# Mutations in an antibody Fv against a bacterial carrier domain-containing protein

The starting design is an antibody Fv modelled against the helices and adjoining loops of a bacterial carrier domain-containing protein.

Target sequence: MDLEKKMELLSELLELEISDFSPETNLDDLEEWDSLAAISYVVMMDEEFGIVANPDDIKKFKTIQDILDTMN

Starting design: VH: EVQLVESGGGLVQPGGSLRLSCAASGFTFAIRHMNWVRQAPGKGLEWVGQIGAKILGGTTHYAESVKGRFTISRDDSKNSLYLQMNSLKTEDTAVYYCARSMLRDLNSIDYWGQGTTVTVSS VL: DIVMTQTPLSLSVTPGQPASISCKSSQSLLNSNGKNLLNWVLQKPGQSPQRLIYEASKRANGVPDRFSGSGSGTDFTLKISRVEAEDVGVYYCMQSLTYPTFGQGTKLEIK

Predicted starting complex, target first:
């Protein structure tokens, strides 16, 4: 899956326009990265990638790039 | 691109049954609350009901006018939403729209399908 | 149920002139987070509905900036600063504080 599609999936989870964030964006600066976003990420990873997300890895995410790196 | 495509509309007699389908694509269907909204000929929009994302309870809710007669279901493995309509009345004649809720405002609709027409007539 | 009342029900506008549509709710649409859960929807002739405005004043992606929403509590307004031919259709307000209810619609025409 290319970067453009990954960014579209994250735009959905955050309910943000793609222009409102970037791979470098710090998750601590996004109110939209909340418990609903984390739950939605787990479901998205299963549905789109067939991956059972590791809760310990989710807690370690600092930037959007950290999330993108898992979407393979 | 988000797409919602309804099907299954047609002509049915009063007292009959009909099942509508909505095929979703371009988004993660499983995380979204989904709605049915209808529009009688020459009339305004009327919300019919909603089904929640399974991870948020998966509960169904209905407008009083359809409660007990209509059943909403979903199949996340097929990215599909359904409306089973029983005991149909002439006042159920409408275009039926599949509609996706916003993620963070569960009763606000951010995308609409093209609609499918149900005609209930003798 | 929350009753939504739109005025006017029909509006005929000369191209390039402003238009304004009022929506009143039977109870406040302000939620516990301080957001007004009022939405505007446009249905162009022969088309399905499309979202214009959510949270009273936020434009959906792709909606021109000549559309603006305002208001709070029970009183809301949609304004079009300069009406264009493509703006014809029926405008609905819809509350999302509870399960959705719609206004009666306002038909916008070009004269």
């Amino acid at each position: 899956m290319d970067l453009e599609k990954k960014m579209e999936l994250l735009s959905e989870l955050l309910e943000l326009e793609i222009s409102d964030f970037s791979p470098e964006t710090n998750l601590d600066d996004l109110e939209e990265w909340d418990s609903l976003a984390a739950i939605s990420y787990v479901v998205m990873m299963d549905e789109e990638f067939g991956i059972v997300a590791n809760p310990d890895d989710i807690k370690k995410f600092k930037t959007i790039q950290d999330i993108l790196d898992t979407m393979n | 691109e988000v797409q919602l495509v309804e099907s299954g509309g047609g002509l049915v007699q009063p007292g009959g049954s009909l099942r509508l389908s909505c095929a979703a694509s371009g988004f993660t269907f499983a995380i979204r609350h989904m709605n049915w909204v209808r529009q009688a000929p020459g009339k305004g929009l009327e919300w019919v009901g909603q089904i929640g994302a399974k991870i948020l309870g998966g509960t169904t809710h209905y407008a009083e006018s359809v409660k007990g007669r209509f059943t909403i279901s979903r199949d996340d493995s097929k990215n599909s939403l359904y409306l089973q309509m029983n005991s149909l009345k002439t006042e159920d004649t409408a275009v039926y729209y599949c509609a996706r809720s916003m993620l963070r405002d569960l009763n606000s609709i951010d995308y609409w399908g093209q609609g499918t027409t149900v005609t209930v007539s003798s | 149920d929350i009753v939504m009342t739109q005025t006017p029900l029909s509006l005929s506008v000369t191209p390039g002139q402003p238009a304004s549509i009022s929506c009143k709710s039977s109870q406040s649409l302000l939620n516990s987070n301080g957001k007004n859960l009022l939405n505007w929807v446009l249905q162009k002739p022969g088309q399905s509905p499309q979202r214009l405005i959510y949270e009273a004043s936020k434009r959906a992606n792709g909606v021109p900036d000549r559309f603006s929403g305002s208001g709070s509590g029970t009183d809301f307004t949609l304004k079009i600063s300069r009406v264009e031919a493509e703006d014809v259709g029926v405008y609905y307000c819809m509350q999302s504080l509870t399960y959705p209810t719609f206004g009666q619609g306002t038909k916008l025409e070009i004269k």

Antibody residues are marked HC (heavy chain) or LC (light chain), and unmarked residues belong to the target. Numbering runs sequentially along each chain. Structures and outcomes alike come from a predictive model, and no experiment confirms them.

The heavy chain makes nearly all the contacts. HC R32, HC R100 and HC R104 form salt bridges with an acidic group of target residues: E12, E15 and D34. HC I31, HC I55, HC L56 and HC L103 cover a largely nonpolar surface that includes L13, L36, I39 and V43. From the light chain, LC N61 reaches E17. Each variant is made from, and compared with, the best design so far, called the working design.

## HC D110N

HC D110N, in CDR-H3, is predicted to be neutral. The aspartate holds a negative charge near target E15, whereas the similarly sized, uncharged asparagine only grazes that residue. Removing a like charge might be expected to help, but any repulsion here seems to cost little. The aspartate stays.

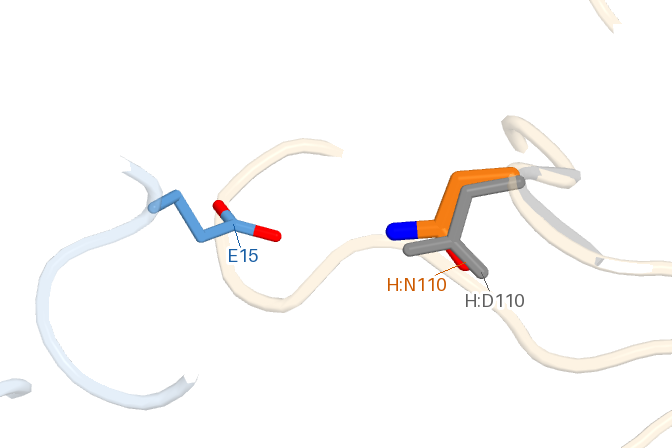
HC D110N beside target E15, with the old side chain in gray, the new one in orange and the target in blue. These views use one predicted model apiece and draw its polar contacts as dashes; a bond that most other predictions lack is treated as absent in the text.

## HC I55W and HC L103R

Together, HC I55W in CDR-H2 and HC L103R in CDR-H3 score below the working design. Tryptophan adds L36 and S40 to the isoleucine's contacts with I39 and V43. Arginine gives up the leucine's packing against L13 and L36 and engages D34 and the E32 backbone, both of which HC R104 loses. The neighboring arginines may compete for partners, although neither mutation is tested alone. Both are dropped.

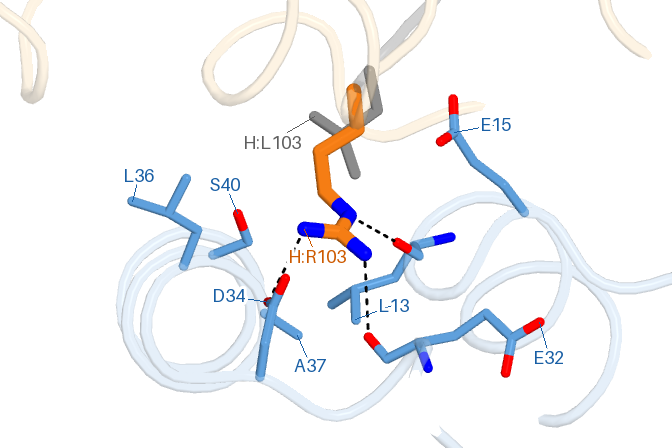
HC L103R among target residues including L13, E15, E32, D34 and L36.

## HC R32V

The CDR-H1 mutation HC R32V is predicted to impair binding. Arginine forms salt bridges with both E12 and E15, while the short, uncharged valine makes no lasting contact with the target. HC R104 picks up a bridge to E15, but this apparently fails to compensate, and valine is not adopted.

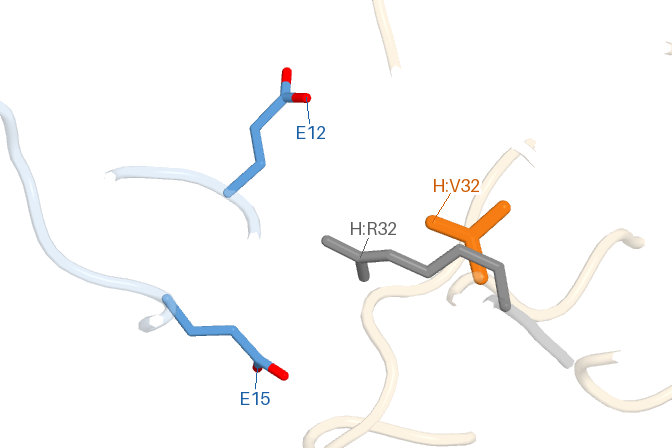
HC R32V with target E12 and E15.

## HC F27W

With HC F27W in CDR-H1, the modelled interface improves. Phenylalanine only brushes E12 and E48, whereas tryptophan rests against E12. Its larger ring probably covers more of the glutamate, whose methylene groups offer a packing surface despite the charged tip. Contact with L13 also passes from HC L103 to HC I31. This variant becomes the working design.

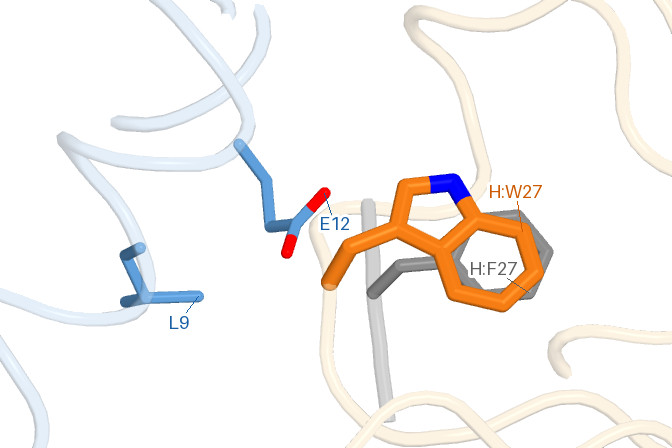
HC F27W with target L9 and E12.

## HC R100F

HC R100F, in CDR-H3, makes the antibody far less likely to bind, by the model. Phenylalanine cannot reproduce the arginine's salt bridge to E12, which suggests that this charge pair is an anchor. The variant cannot be placed reliably on the target, so its own contacts are unknown. Arginine is retained.

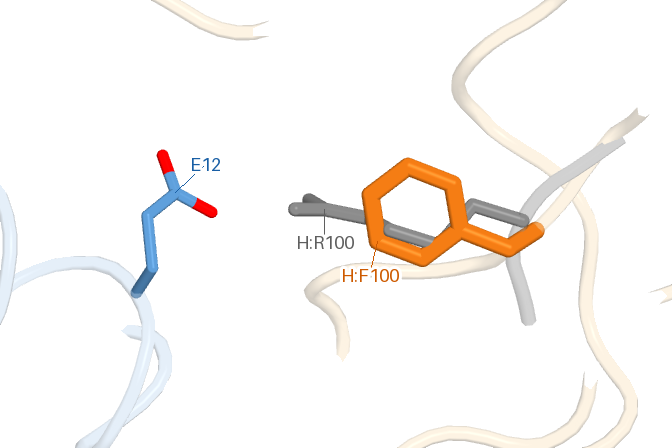
HC R100F near target E12, with the variant laid onto the working design's pose.

## HC A30I

HC A30I, in CDR-H1, is predicted to be strongly deleterious and is set aside. Alanine sits against E47, but the larger isoleucine makes only glancing contact with V43 and E47. A branched side chain may suit this loop poorly, though the contacts do not explain so large an effect.

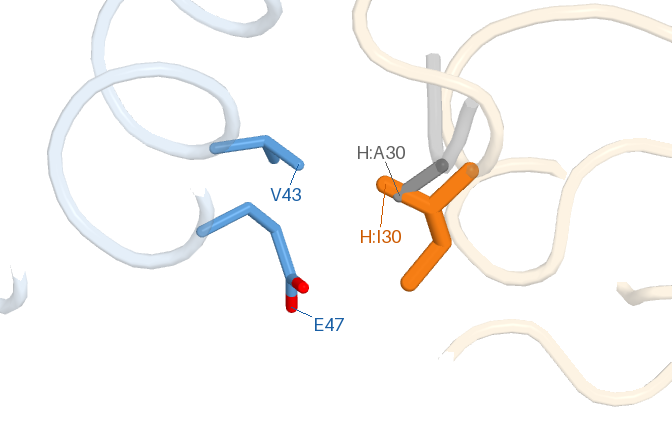
HC A30I with target V43 and E47.

## HC L103V and LC N61S

Combining HC L103V with LC N61S, in CDR-L2, gives a variant that scores far below the working design. Valine preserves the leucine's contacts with E15 and L36, but HC R104 loses a hydrogen bond to the L14 backbone. Serine, shorter than asparagine, loses the hydrogen bond and most of the contact with E17. Either shortening could contribute, and neither is kept.

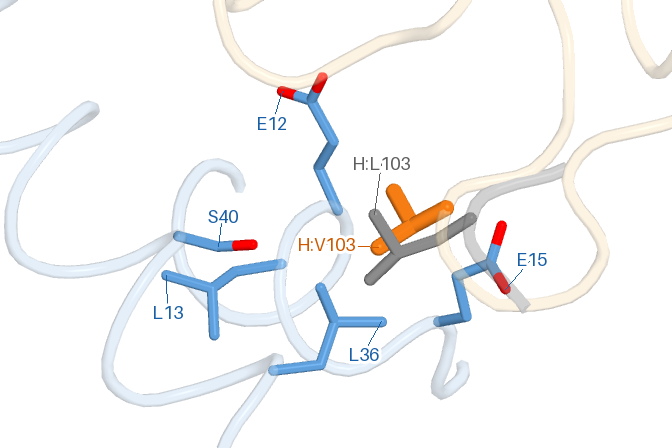
HC L103V with target E12, L13, E15, L36 and S40.

## HC L106Q

HC L106Q, in CDR-H3, scores about level with the working design. Neither leucine nor the more polar glutamine consistently touches the target. Gains and losses elsewhere appear to balance: HC R104 acquires a salt bridge to E15, for example, while HC L103 stops packing against it. The working design is unchanged.

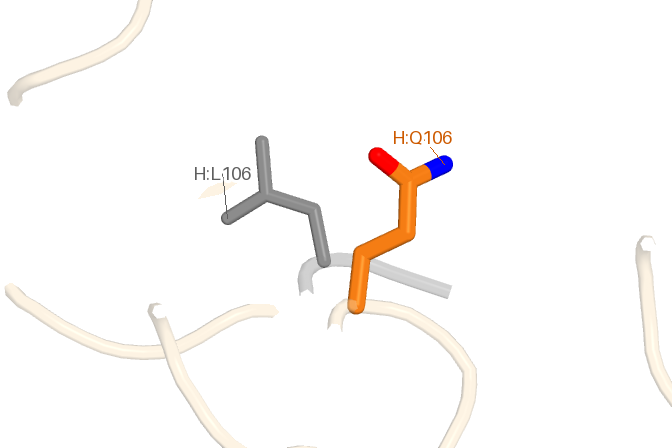
HC L106Q, with no target residue close enough to draw.

## HC R32K

HC R32K is predicted to improve binding. Lysine retains the arginine's salt bridges to E12 and E15 and its hydrogen bond to the E12 backbone, and it also lies closely against E12. Read alongside the valine variant, this suggests that the position needs a positive charge and that the slimmer lysine delivers it with a better fit. The mutation is carried forward.

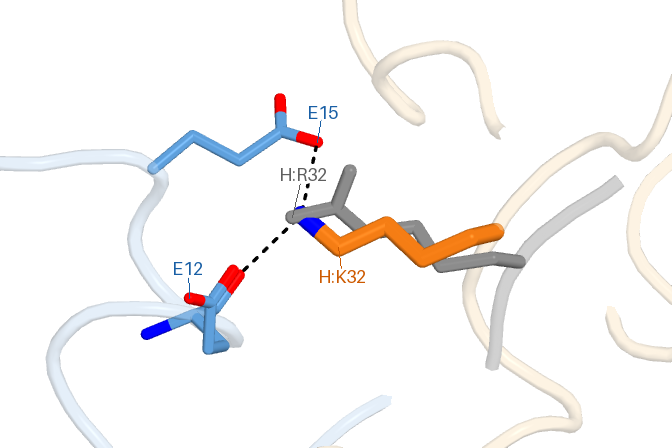
HC R32K with target E12 and E15.

## HC G52Q and HC L106Q

The pairing of HC G52Q, in CDR-H2, with HC L106Q is predicted to be beneficial. Neither position holds a target contact before or after, and HC T28 and HC I55 lose some packing, so the contacts leave the gain unexplained. An effect on loop shape is possible. HC L106Q alone was neutral in an earlier background, but HC G52Q has no separate test. Both enter the working design.

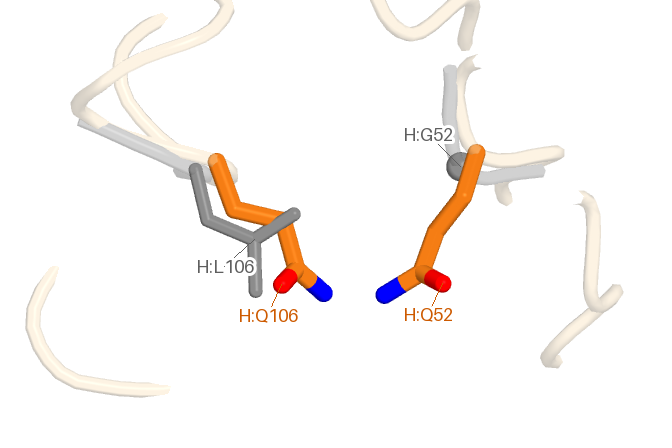
HC G52Q and HC L106Q, with no target residue near enough to draw.

## HC L103Y

The modelled interface deteriorates sharply with HC L103Y. Tyrosine maintains the backbone hydrogen bond to E15 and the contact with L36, but HC K32 loses its packing and salt bridge with E12, and HC R104 leaves L36. The bulky ring seems to be accommodated at the expense of other residues. Leucine stays.

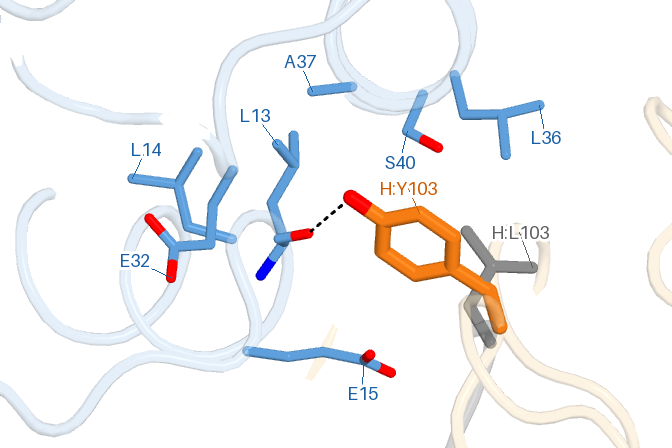
HC L103Y among target residues including L13, E15, E32 and L36.

## LC N61H

LC N61H leaves predicted binding essentially unchanged. In the current working design the asparagine lies against E17; histidine does the same and adds a hydrogen bond. Such a bond may gain little when water can satisfy the same groups. The mutation is not carried forward.

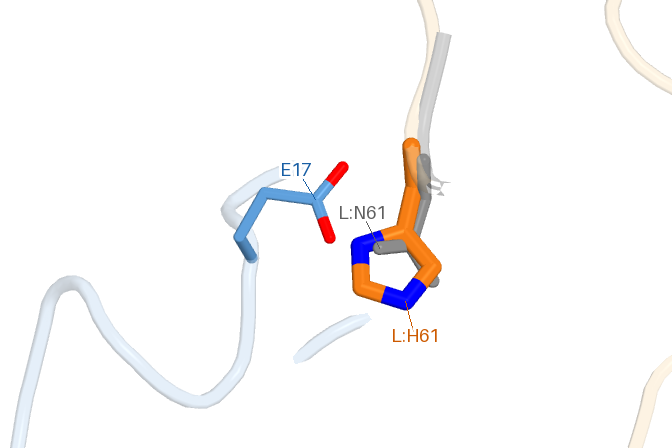
LC N61H with target E17.

## HC I31M and HC M102R

A variant carrying HC I31M in CDR-H1 and HC M102R in CDR-H3 is much less likely to bind, by the model. HC M31 still touches L13 and S40 but loses the isoleucine's contact with V43. HC R102 keeps the packing against E15 and adds a salt bridge to it. Poorer nonpolar fit or crowding of positive charges could outweigh that bridge, but the two effects cannot be separated. Both mutations are discarded.

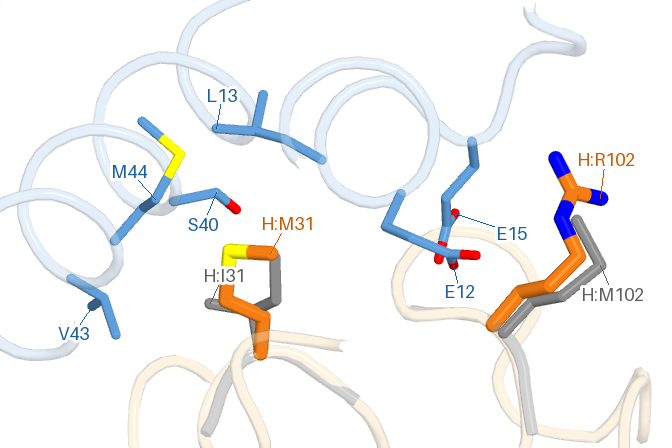
HC I31M and HC M102R with target residues including L13, E15, S40 and V43.

## HC I55V and HC L103V

HC I55V and HC L103V are jointly predicted to impair binding, so neither is adopted. The valines keep the existing contacts and add V43 and E15, respectively. However, HC K32 loses its packing and salt bridge with E12, and HC R104 loses L36. The same losses accompany HC L103Y, hinting that leucine helps position the interface, although HC I55V may share the responsibility.

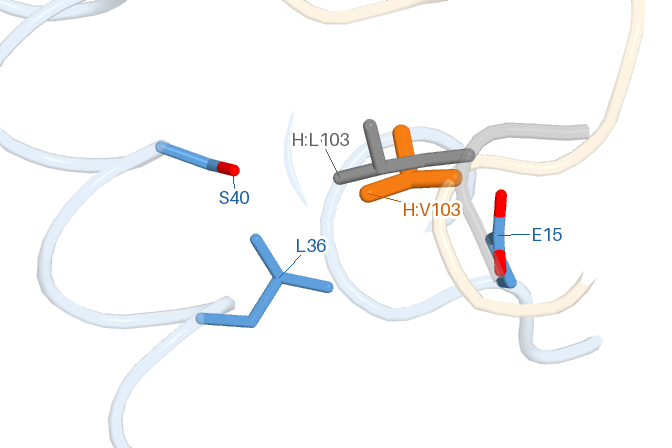
HC L103V with target E15, L36 and S40.

## HC M102E

HC M102E scores below the working design. Glutamate lies against E15 as methionine does, but now two negative charges sit close together, and repulsion is the likely cost. HC R104 also trades its L36 contact for a salt bridge to E15. Methionine remains.

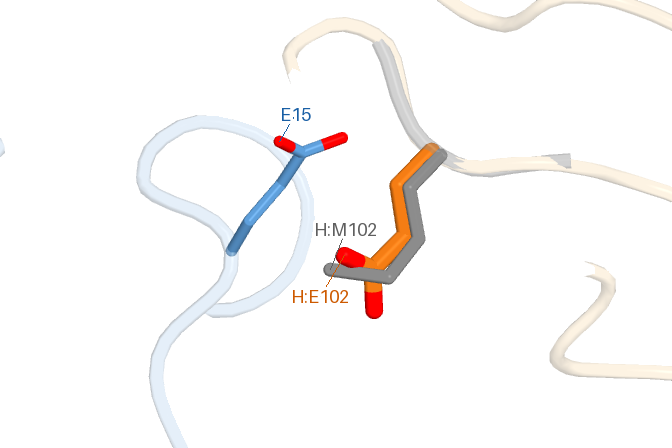
HC M102E with target E15.

## HC A30I in the current background

Made again in the updated working design, HC A30I is predicted to be deleterious. This time alanine only skims V43 and E47, while isoleucine packs against both. Since isoleucine fares worse with or without added contact, the penalty may lie in the loop's own conformation. Alanine is kept.

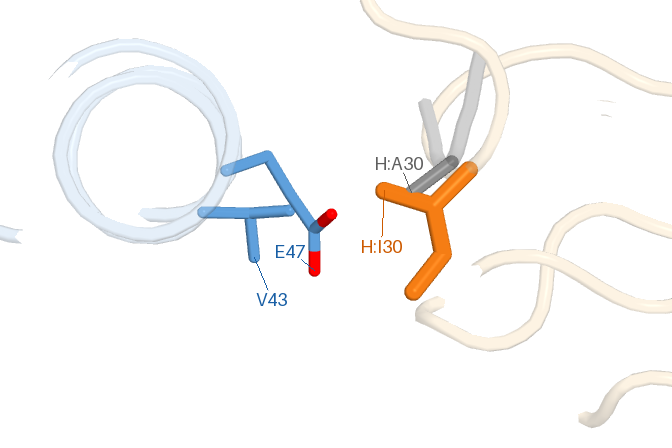
HC A30I beside target V43 and E47.

## HC R104Y

HC R104Y, in CDR-H3, is predicted to impair binding severely. The arginine bridges to D34, hydrogen-bonds to the E32 backbone and leans on L36, while its own backbone bonds to E15. Tyrosine lacks the charge and the multiple hydrogen-bond donors of arginine, which probably accounts for the result. The model finds no dependable placement for the variant, and it is rejected.

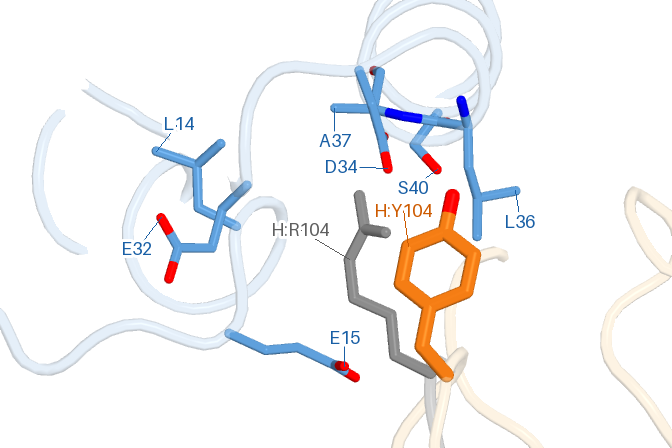
HC R104Y laid onto the working design's pose, with target residues including E15, E32, D34 and L36.

## HC I55M and LC N61S

The combination of HC I55M and LC N61S is predicted to be neutral. Methionine extends the isoleucine's I39 contact to S40 and V43, and serine replaces packing against E17 with a hydrogen bond. Meanwhile, HC K32 loses its packing and salt bridge with E12, perhaps cancelling the gains. The working design stands.

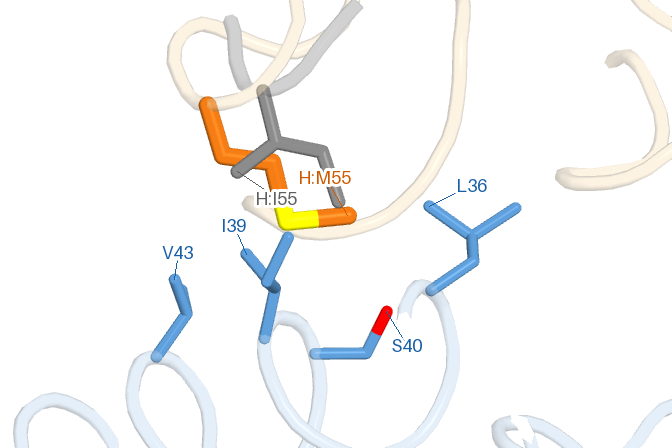
HC I55M with target L36, I39, S40 and V43.

## The final design and what the target favors

The best design of the series carries HC F27W, HC R32K, HC G52Q and HC L106Q. It scores far above the starting design, and its interface is predicted with confidence.

Final design: VH: EVQLVESGGGLVQPGGSLRLSCAASGWTFAIKHMNWVRQAPGKGLEWVGQIQAKILGGTTHYAESVKGRFTISRDDSKNSLYLQMNSLKTEDTAVYYCARSMLRDQNSIDYWGQGTTVTVSS VL: DIVMTQTPLSLSVTPGQPASISCKSSQSLLNSNGKNLLNWVLQKPGQSPQRLIYEASKRANGVPDRFSGSGSGTDFTLKISRVEAEDVGVYYCMQSLTYPTFGQGTKLEIK

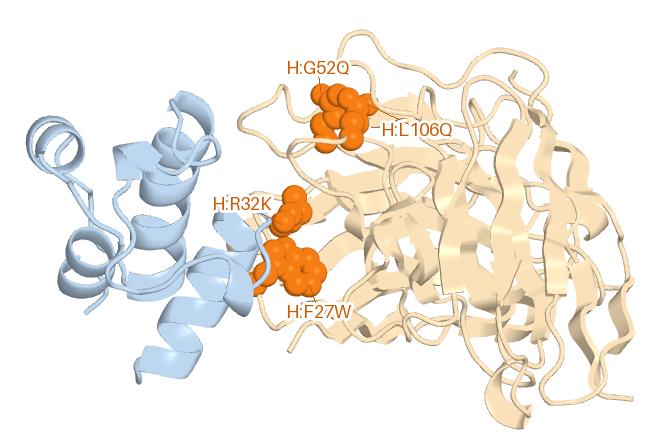
The whole final complex, with the target in pale blue, the antibody in pale orange and side chains that differ from the start as orange spheres.

The predictions favor well-placed positive charges against the target's acidic residues: lysine at HC 32 for E12 and E15, arginine at HC 100 for E12, and arginine at HC 104 for D34 and the E32 backbone. Around these, they favor nonpolar side chains of matching shape, with HC W27 against E12, HC M102 against E15, HC L103 against L36, and HC I31 across L13, S40 and V43. HC T28 adds a hydrogen bond to E48, and the glutamines at HC 52 and HC 106 are favored as a pair despite making no direct contact. LC 61 and HC 110 tolerate some polar alternatives.

The changes to avoid, by the model, are removing any of the three positive anchors, placing an acid at HC 102, enlarging HC A30 to isoleucine and replacing HC L103. Extra contacts alone do not reliably improve predicted binding, especially when they come at the expense of the salt bridges already in place.